# Minibinder swaps against a Flavobacteriaceae lipocalin-like domain-containing protein

Target sequence: MTHKLLYCLFCVLLVSCGSEDPETMIPYLEGYWEIKEVTLDDGSVKEFRVNTTIDYIEVTDREGFRKKLQPNLDGSFRTSNLVEYFKITVSEDSLQMHYATPYDEWTETVIHAEDSLIQVLNHDGKMYTYKKFRTFSSMQEKP

Starting binder: MTFEEAFERLKEMVRREPALEEIPSDPELSELVVDLLQQAKAAGDEAGIRAVFKELRRLGPGVSQALYSVVE

Here is the predicted structure of the unmutated complex.
């Protein structure tokens, strides 16, 4: 047995430990999201601790939109009429969101999605991690 | 500053800025981008408008959404 055979087995294991099932991530995309951090190409991390905006994502079937919101202290949001529409595709190992606006088109890959956190790989190799933003109605839930 | 000179400055600023929550949160960058878009709009330069938005998406998802009204 040579080190080459062990290395090949290691490479196979790394590939197999890949992604979540893309189909199961779709229901988690919808909601109010606040940027938590960005992992840059070189592996360094920029943290966002106090933000003035959030992103609202709505999904119906395999389509949806992303809308930038500015939360007010009274629980309302300031926003424009503009949204960024997307379409979702699912391949065997990836969930992609294809955005189109009048001036641009791009694709983002969903790496991870759960109730309180989503991670999106942007077209330029940066990874964006969002945490769930709690609305005033969510914060007013009482026992 | 010509469109080309301003665009080269935009590329440099984007290269140095790792990410933003939105463009208006950086007043210097916002001013440069508005100037670029207004110049391109005034010239009828659709390719220039698209090039600006293409560069801006490197700053993150949703960050340039507020700027669409500048070119309407």
């Amino acid at each position: 047995m040579t080190h080459k055979l062990l290395y090949c087995l290691f490479c196979v294991l790394l590939v197999s430990c890949g992604s979540e099932d893309p189909e199961t991530m779709i229901p988690y995309l919808e909601g109010y999201w606040e940027i938590k951090e960005v992992t840059l190409d070189d592996g360094s991390v920029k943290e966002f601790r106090v933000n003035t905006t959030i992103d609202y994502i709505e999904v119906t079937d395999r389509e949806g939109f992303r809308k930038k919101l500015q939360p007010n202290l009274d629980g309302s949001f300031r926003t424009s009429n503009l949204v960024e529409y997307f379409k979702i595709t699912v391949s065997e190992d990836s969930l992609q969101m294809h955005y189109a606006t009048p001036y641009d088109e791009w694709t983002e890959t969903v790496i991870h999605a759960e109730d309180s956190l989503i991670q999106v790989l942007n077209h330029d190799g940066k990874m964006y991690t969002y945490k769930k933003f709690r609305t005033f109605s969510s914060m007013q839930e009482k026992p | 500053m010509t469109f080309e000179e301003a665009f080269e400055r935009l590329k440099e600023m984007v290269r140095r800025e790792p990410a933003l929550e939105e463009i208006p949160s950086d007043p210097e960058l916002s001013e440069l981008v508005v100037d670029l878009l207004q110049q391109a709009k005034a010239a009828g330069d659709e390719a220039g408008i698209r090039a600006v938005f293409k560069e801006l998406r490197r700053l993150g998802p949703g960050v340039s959404q507020a700027l669409y009204s500048v070119v309407e």

All structures and binding effects here came from computation rather than measurement.

## K54S+R57Q

After K54S+R57Q, the binder was predicted to hold the target far more loosely than the starting sequence did. The binder's R57 had lain against target D104, W106 and H123, forming a salt bridge with D104, while K54 only grazed D104. Losing positive charge beside that aspartate was a plausible cause, but the candidate had no reliable pose to inspect.

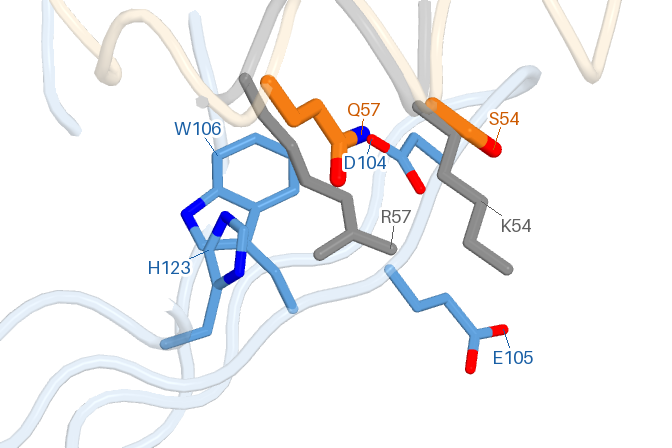
R57Q and K54S overlaid on the earlier pose near target D104, W106 and H123, with old side chains gray, new ones orange and target residues blue. These views use one predicted model apiece and draw its polar contacts as dashes; a bond that most other predictions lack is treated as absent in the text.

## R50Q+P61L+Q65R

Modeled next was R50Q+P61L+Q65R, which appeared to impair binding severely. Q50 still touched target Y103 but lost the hydrogen bond to P102's backbone. L61 traded target E108 and Y128 for R66 and Y130. In helix 4, Q65 had hydrogen-bonded to the backbone of target R66 and K68, whereas R65 merely rested on S80, perhaps too long and too positive for that basic stretch.

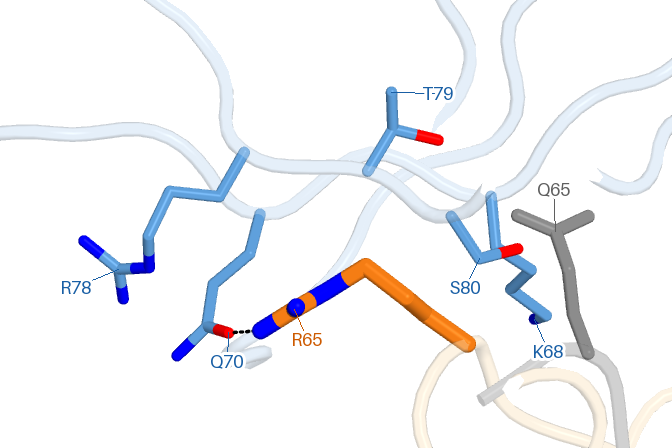
Q65R near target K68, Q70 and S80, with the old binder overlaid on the new pose.

## E17F+A19G+R57K

The change was E17F+A19G+R57K, and its predicted effect was a much looser hold. F17 gave up a salt bridge to target K46, and G19 only skimmed V38, where alanine had packed. K57 kept the bridge to target D104 but lost the hydrogen bonds to N122 and H123. Charge alone may not have replaced arginine, though the weakened loop could also have explained the drop.

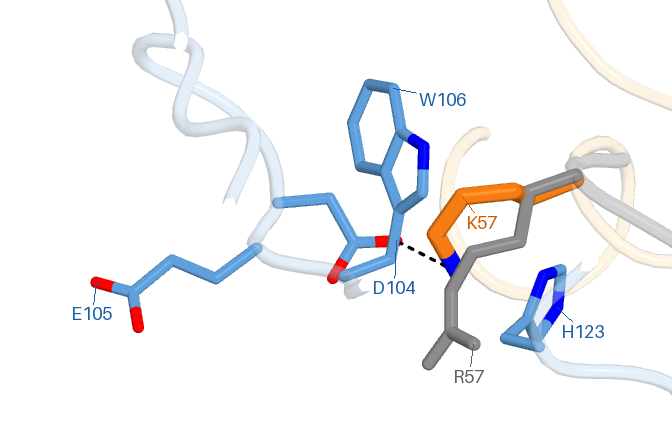
R57K beside target D104, W106 and H123.

## A19K+R50H

The model suggested that A19K+R50H greatly hindered recognition of the target. The binder's A19 had sat against target V38, but K19 found no lasting contact, and nearby P18 and E21 lost hydrogen bonds. Lysine probably fit poorly on a greasy patch flanked by target K46 and K126. H50 stayed on target Y103 and hydrogen-bonded to its backbone instead of P102's.

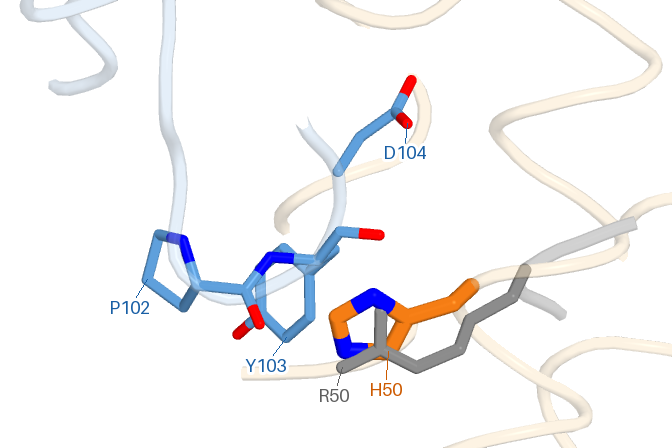
R50H beside target P102, Y103 and D104.

## P61K+V71S

The P61K+V71S candidate was predicted to bind far less avidly than the parent sequence. K61 gained a salt bridge to target E108, but it also came close to the like-charged R66 and gave up proline's rigidity. In helix 4, the small, polar S71 hardly reached target Y103, which valine had packed against. The new bridge apparently could not offset those costs.

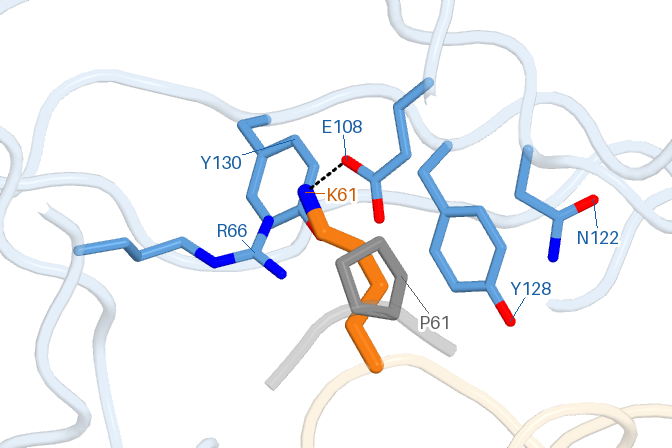
P61K among target R66, E108, Y128 and Y130.

## I49F+R57N+R58K

With I49F+R57N+R58K made, predicted recognition deteriorated. F49 packed on target Y103 as isoleucine had, and K58 kept the backbone hydrogen bond to K126. The shorter, neutral N57 still reached target D104 and W106 but lost the salt bridge and H123. The binder's K54 bridged to D104 instead, possibly cushioning the loss.

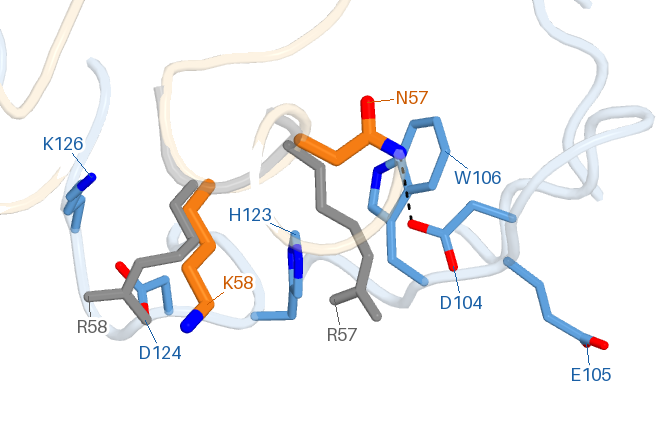
R57N and R58K near target D104, W106, H123, D124 and K126.

## E21A+E31R+K54A

After E21A+E31R+K54A, the binder was expected to hold on about as tightly as the parent sequence, which was retained. A21 lost glutamate's hydrogen bonds to target T52 but packed on F48, while the binder's E22 picked up T52. Positions 31 and 54 contributed little contact before or after. Tolerance of K54A also pointed toward R57Q as the likelier problem in the first candidate.

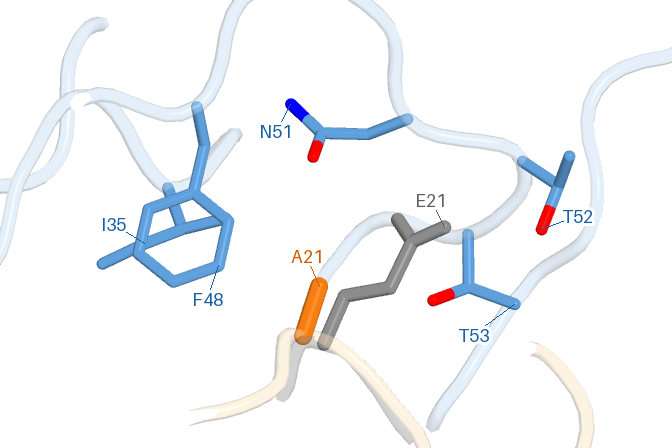
E21A near target I35, F48, N51 and T52.

## E21T+I49Q+R50D

The next candidate modeled was E21T+I49Q+R50D, and it appeared to impair binding badly. No trustworthy pose emerged, so only the old contacts offered clues. The binder's I49 and R50 had both leaned on target Y103. Making one polar and the other acidic, close to target D104, probably suited that loop poorly, although E21T could not be ruled out.

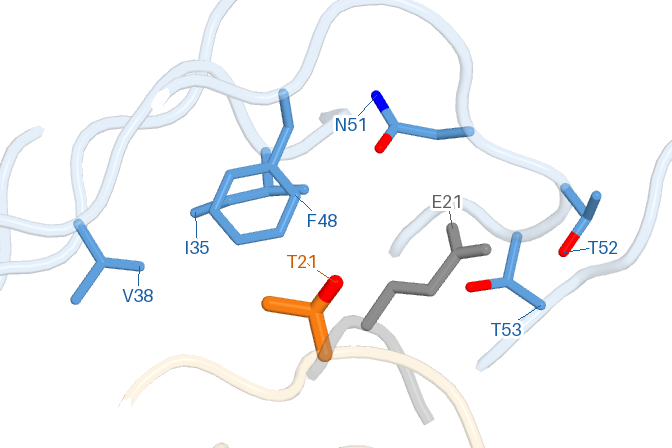
E21T near target I35, F48, N51 and T52.

## A19V+E72Q

Here the change was A19V+E72Q, and the computed hold was tighter. V19 kept alanine's contact with target V38 and its backbone hydrogen bond to K46, and added packing on F48, K46 and K126. A branched hydrocarbon seemed to fill this patch better. The terminal Q72 only brushed target L82 and Y103, making valine the likelier contributor. This became the parent sequence.

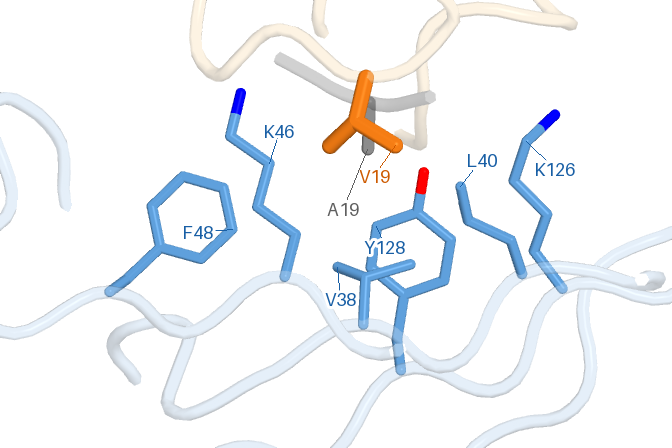
A19V among target V38, L40, K46, F48 and K126.

## E46M+R57S+G62Y

The model suggested that E46M+R57S+G62Y sharply hindered recognition. S57 kept a hydrogen bond to target H123 but lost arginine's packing and its D104 salt bridge. The binder's K54 again stepped in at D104, evidently without rescuing the candidate. M46 scarcely met target Y103, and Y62 packed on K68, though removing a loop glycine may have strained the backbone.

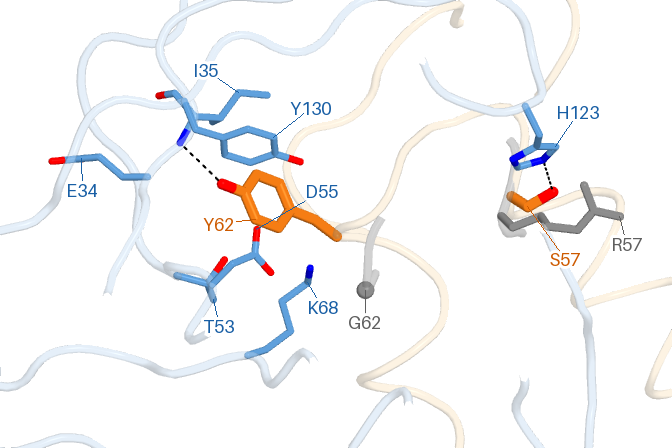
R57S and G62Y with target T53, D55, K68, H123 and Y130.

## E21P+E22N+Y68L

The E21P+E22N+Y68L candidate was predicted to bind more avidly than the parent sequence, and it took over that role. P21 exchanged glutamate's polar contacts for packing on target I35 and F48, while N22 took up hydrogen bonds to N51 and the backbone of T52 and T53. That division of labor may have suited a hydrophobic patch beside a polar loop. L68 lost tyrosine's hydrogen bond to target E84 and most of its packing, so its contacts did not explain the gain.

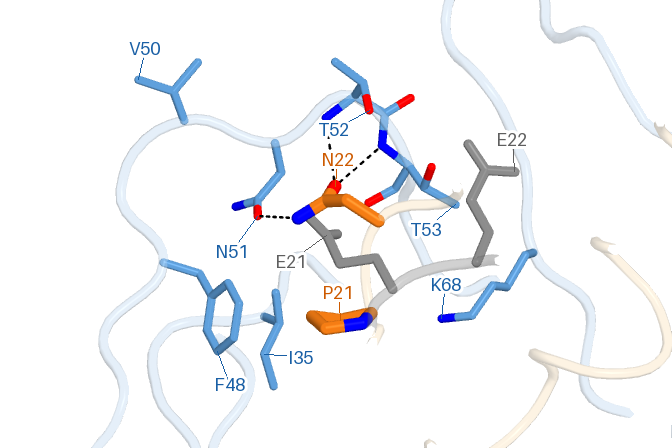
E21P and E22N near target I35, F48, N51, T52 and T53.

## I49Y+R50F+G62R

Once I49Y+R50F+G62R was made, predicted recognition deteriorated steeply, leaving no dependable pose. The binder's I49 and R50 had packed on target Y103, and G62 had made a backbone hydrogen bond to E84. Adjacent aromatic rings might have crowded Y103, or arginine might not have fit in glycine's place near target R66 and K68.

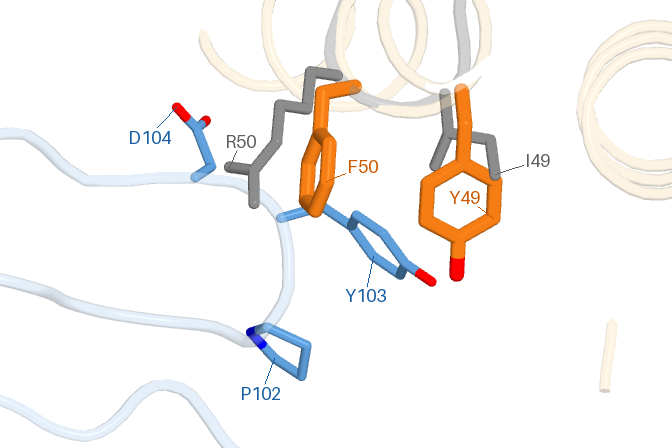
R50F and I49Y overlaid on the earlier pose beside target P102, Y103 and D104.

## P24D+A66P+Q72L

After P24D+A66P+Q72L, the binder was predicted to hold on more tightly than the parent sequence did. Neither P24 nor Q72 had been making a stable contact. Now D24 hydrogen-bonded to target Q70, and L72 packed on L82, P102 and Y103, a natural setting for leucine. P66 rested on target K68 as alanine had. The swaps were not tested separately, and all were carried forward.

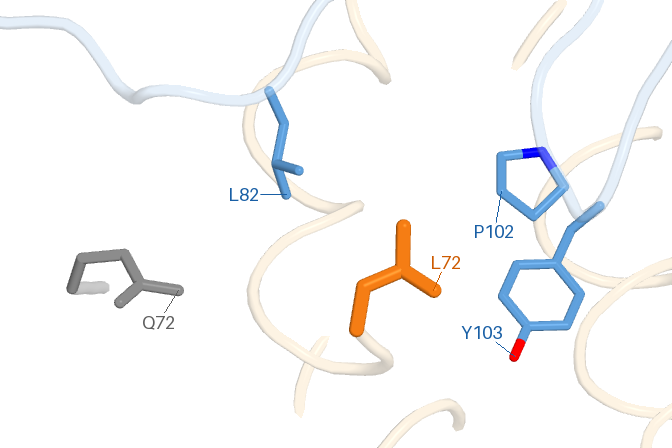
Q72L against target L82, P102 and Y103, with the old binder overlaid on the new pose.

## E17T+L68D+L72V

Modeling of E17T+L68D+L72V indicated impaired binding. The binder's L68 had by then settled against target L82 and T101, but D68 hardly touched L82, and the shorter V72 only grazed P102. Both swaps withdrew hydrophobic surface from the same patch, the probable reason for the decline. Position 17 had no persistent contact either way.

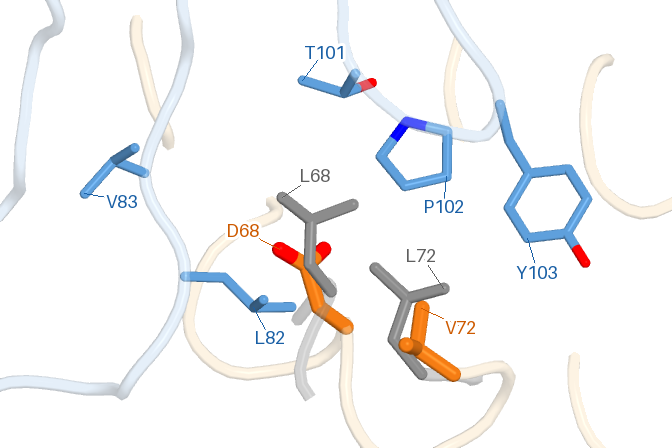
L72V and L68D near target L82, T101, P102 and Y103.

## N22M+R58V

The change was N22M+R58V, and the predicted hold was looser. M22 packed along target N51, T52 and T53 but lost asparagine's hydrogen bond to T52, suggesting that this loop preferred a polar partner. V58 kept its backbone bond to target K126, yet the neighboring R57 lost a hydrogen bond to H123, so either swap could have mattered.

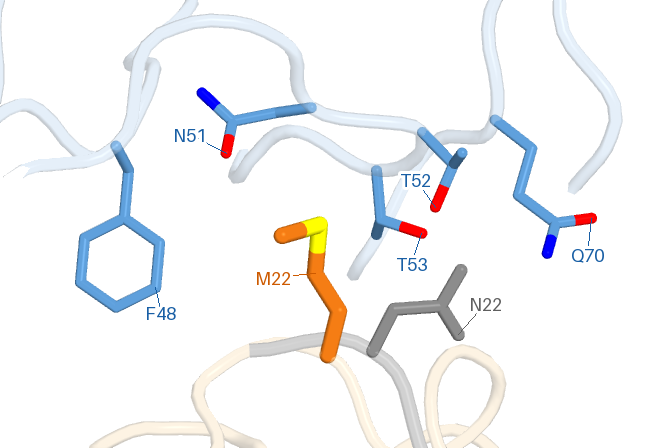
N22M beside target N51, T52, T53 and Q70.

## V19M+R57D+L59M

The model suggested that V19M+R57D+L59M strongly hindered recognition. D57 replaced arginine's whole network with a negative charge next to target D104, and repulsion was the most plausible explanation. M19 kept valine's packing on target V38 and F48 and added K46 and Y128, so methionine itself may have been acceptable. M59, like leucine, only skimmed target Y128.

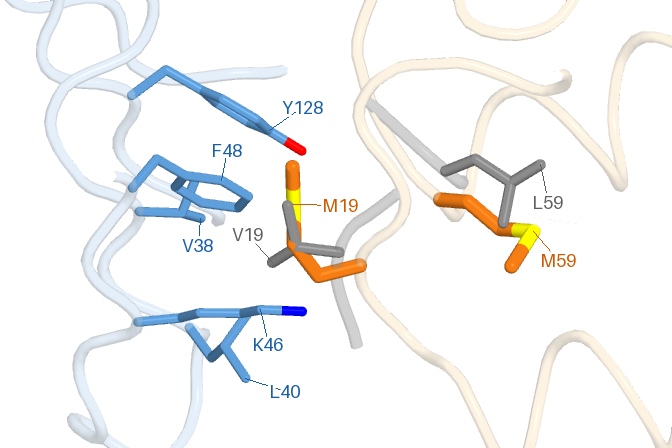
V19M and L59M near target V38, K46, F48 and Y128.

## What the target wanted from a binder

The best design combined A19V+E21P+E22N+P24D+A66P+Y68L with leucine at position 72, reached through E72Q and then Q72L. It had a confidently modeled interface and was predicted to bind far better than the start.

Final binder: MTFEEAFERLKEMVRREPVLPNIDSDPELSELVVDLLQQAKAAGDEAGIRAVFKELRRLGPGVSQPLLSVVL

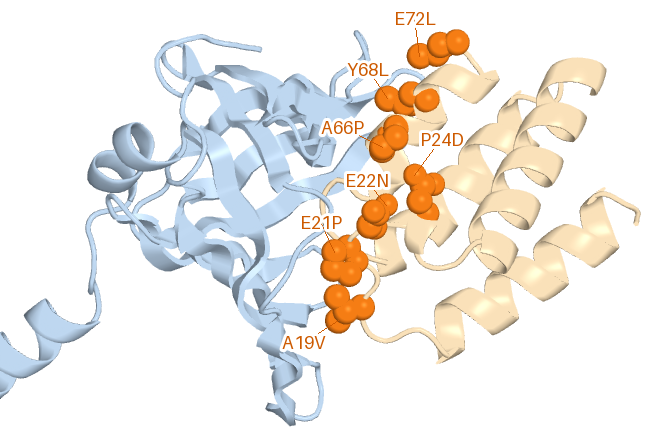
The final complex, with the target pale blue, the binder pale orange and side chains that differ from the start as orange spheres.

The predictions favored keeping the binder's R57, whose length, charge and hydrogen bonding matched target D104, W106 and H123. Every candidate that replaced it fared worse, though always alongside other swaps. In the binder's early loop, they favored compact hydrophobic residues at 19 and 21 against target V38, I35 and F48, followed by small polar ones at 22 and 24 for T52 and Q70.

Around target Y103 and L82, the predictions favored nonpolar packing from binder I49, F53, L68, V71 and L72, with R50 reaching P102's backbone. They also favored retaining binder P61 against target Y128, G62 in the same loop, and Q65 for hydrogen bonds to the target backbone.

The swaps to avoid, as far as these combined changes could show, were acids at binder positions 50, 57 or 68, added positive charge at 19, 61, 62 or 65 near the target's basic residues, and smaller or polar replacements for the hydrophobic side chains around target Y103.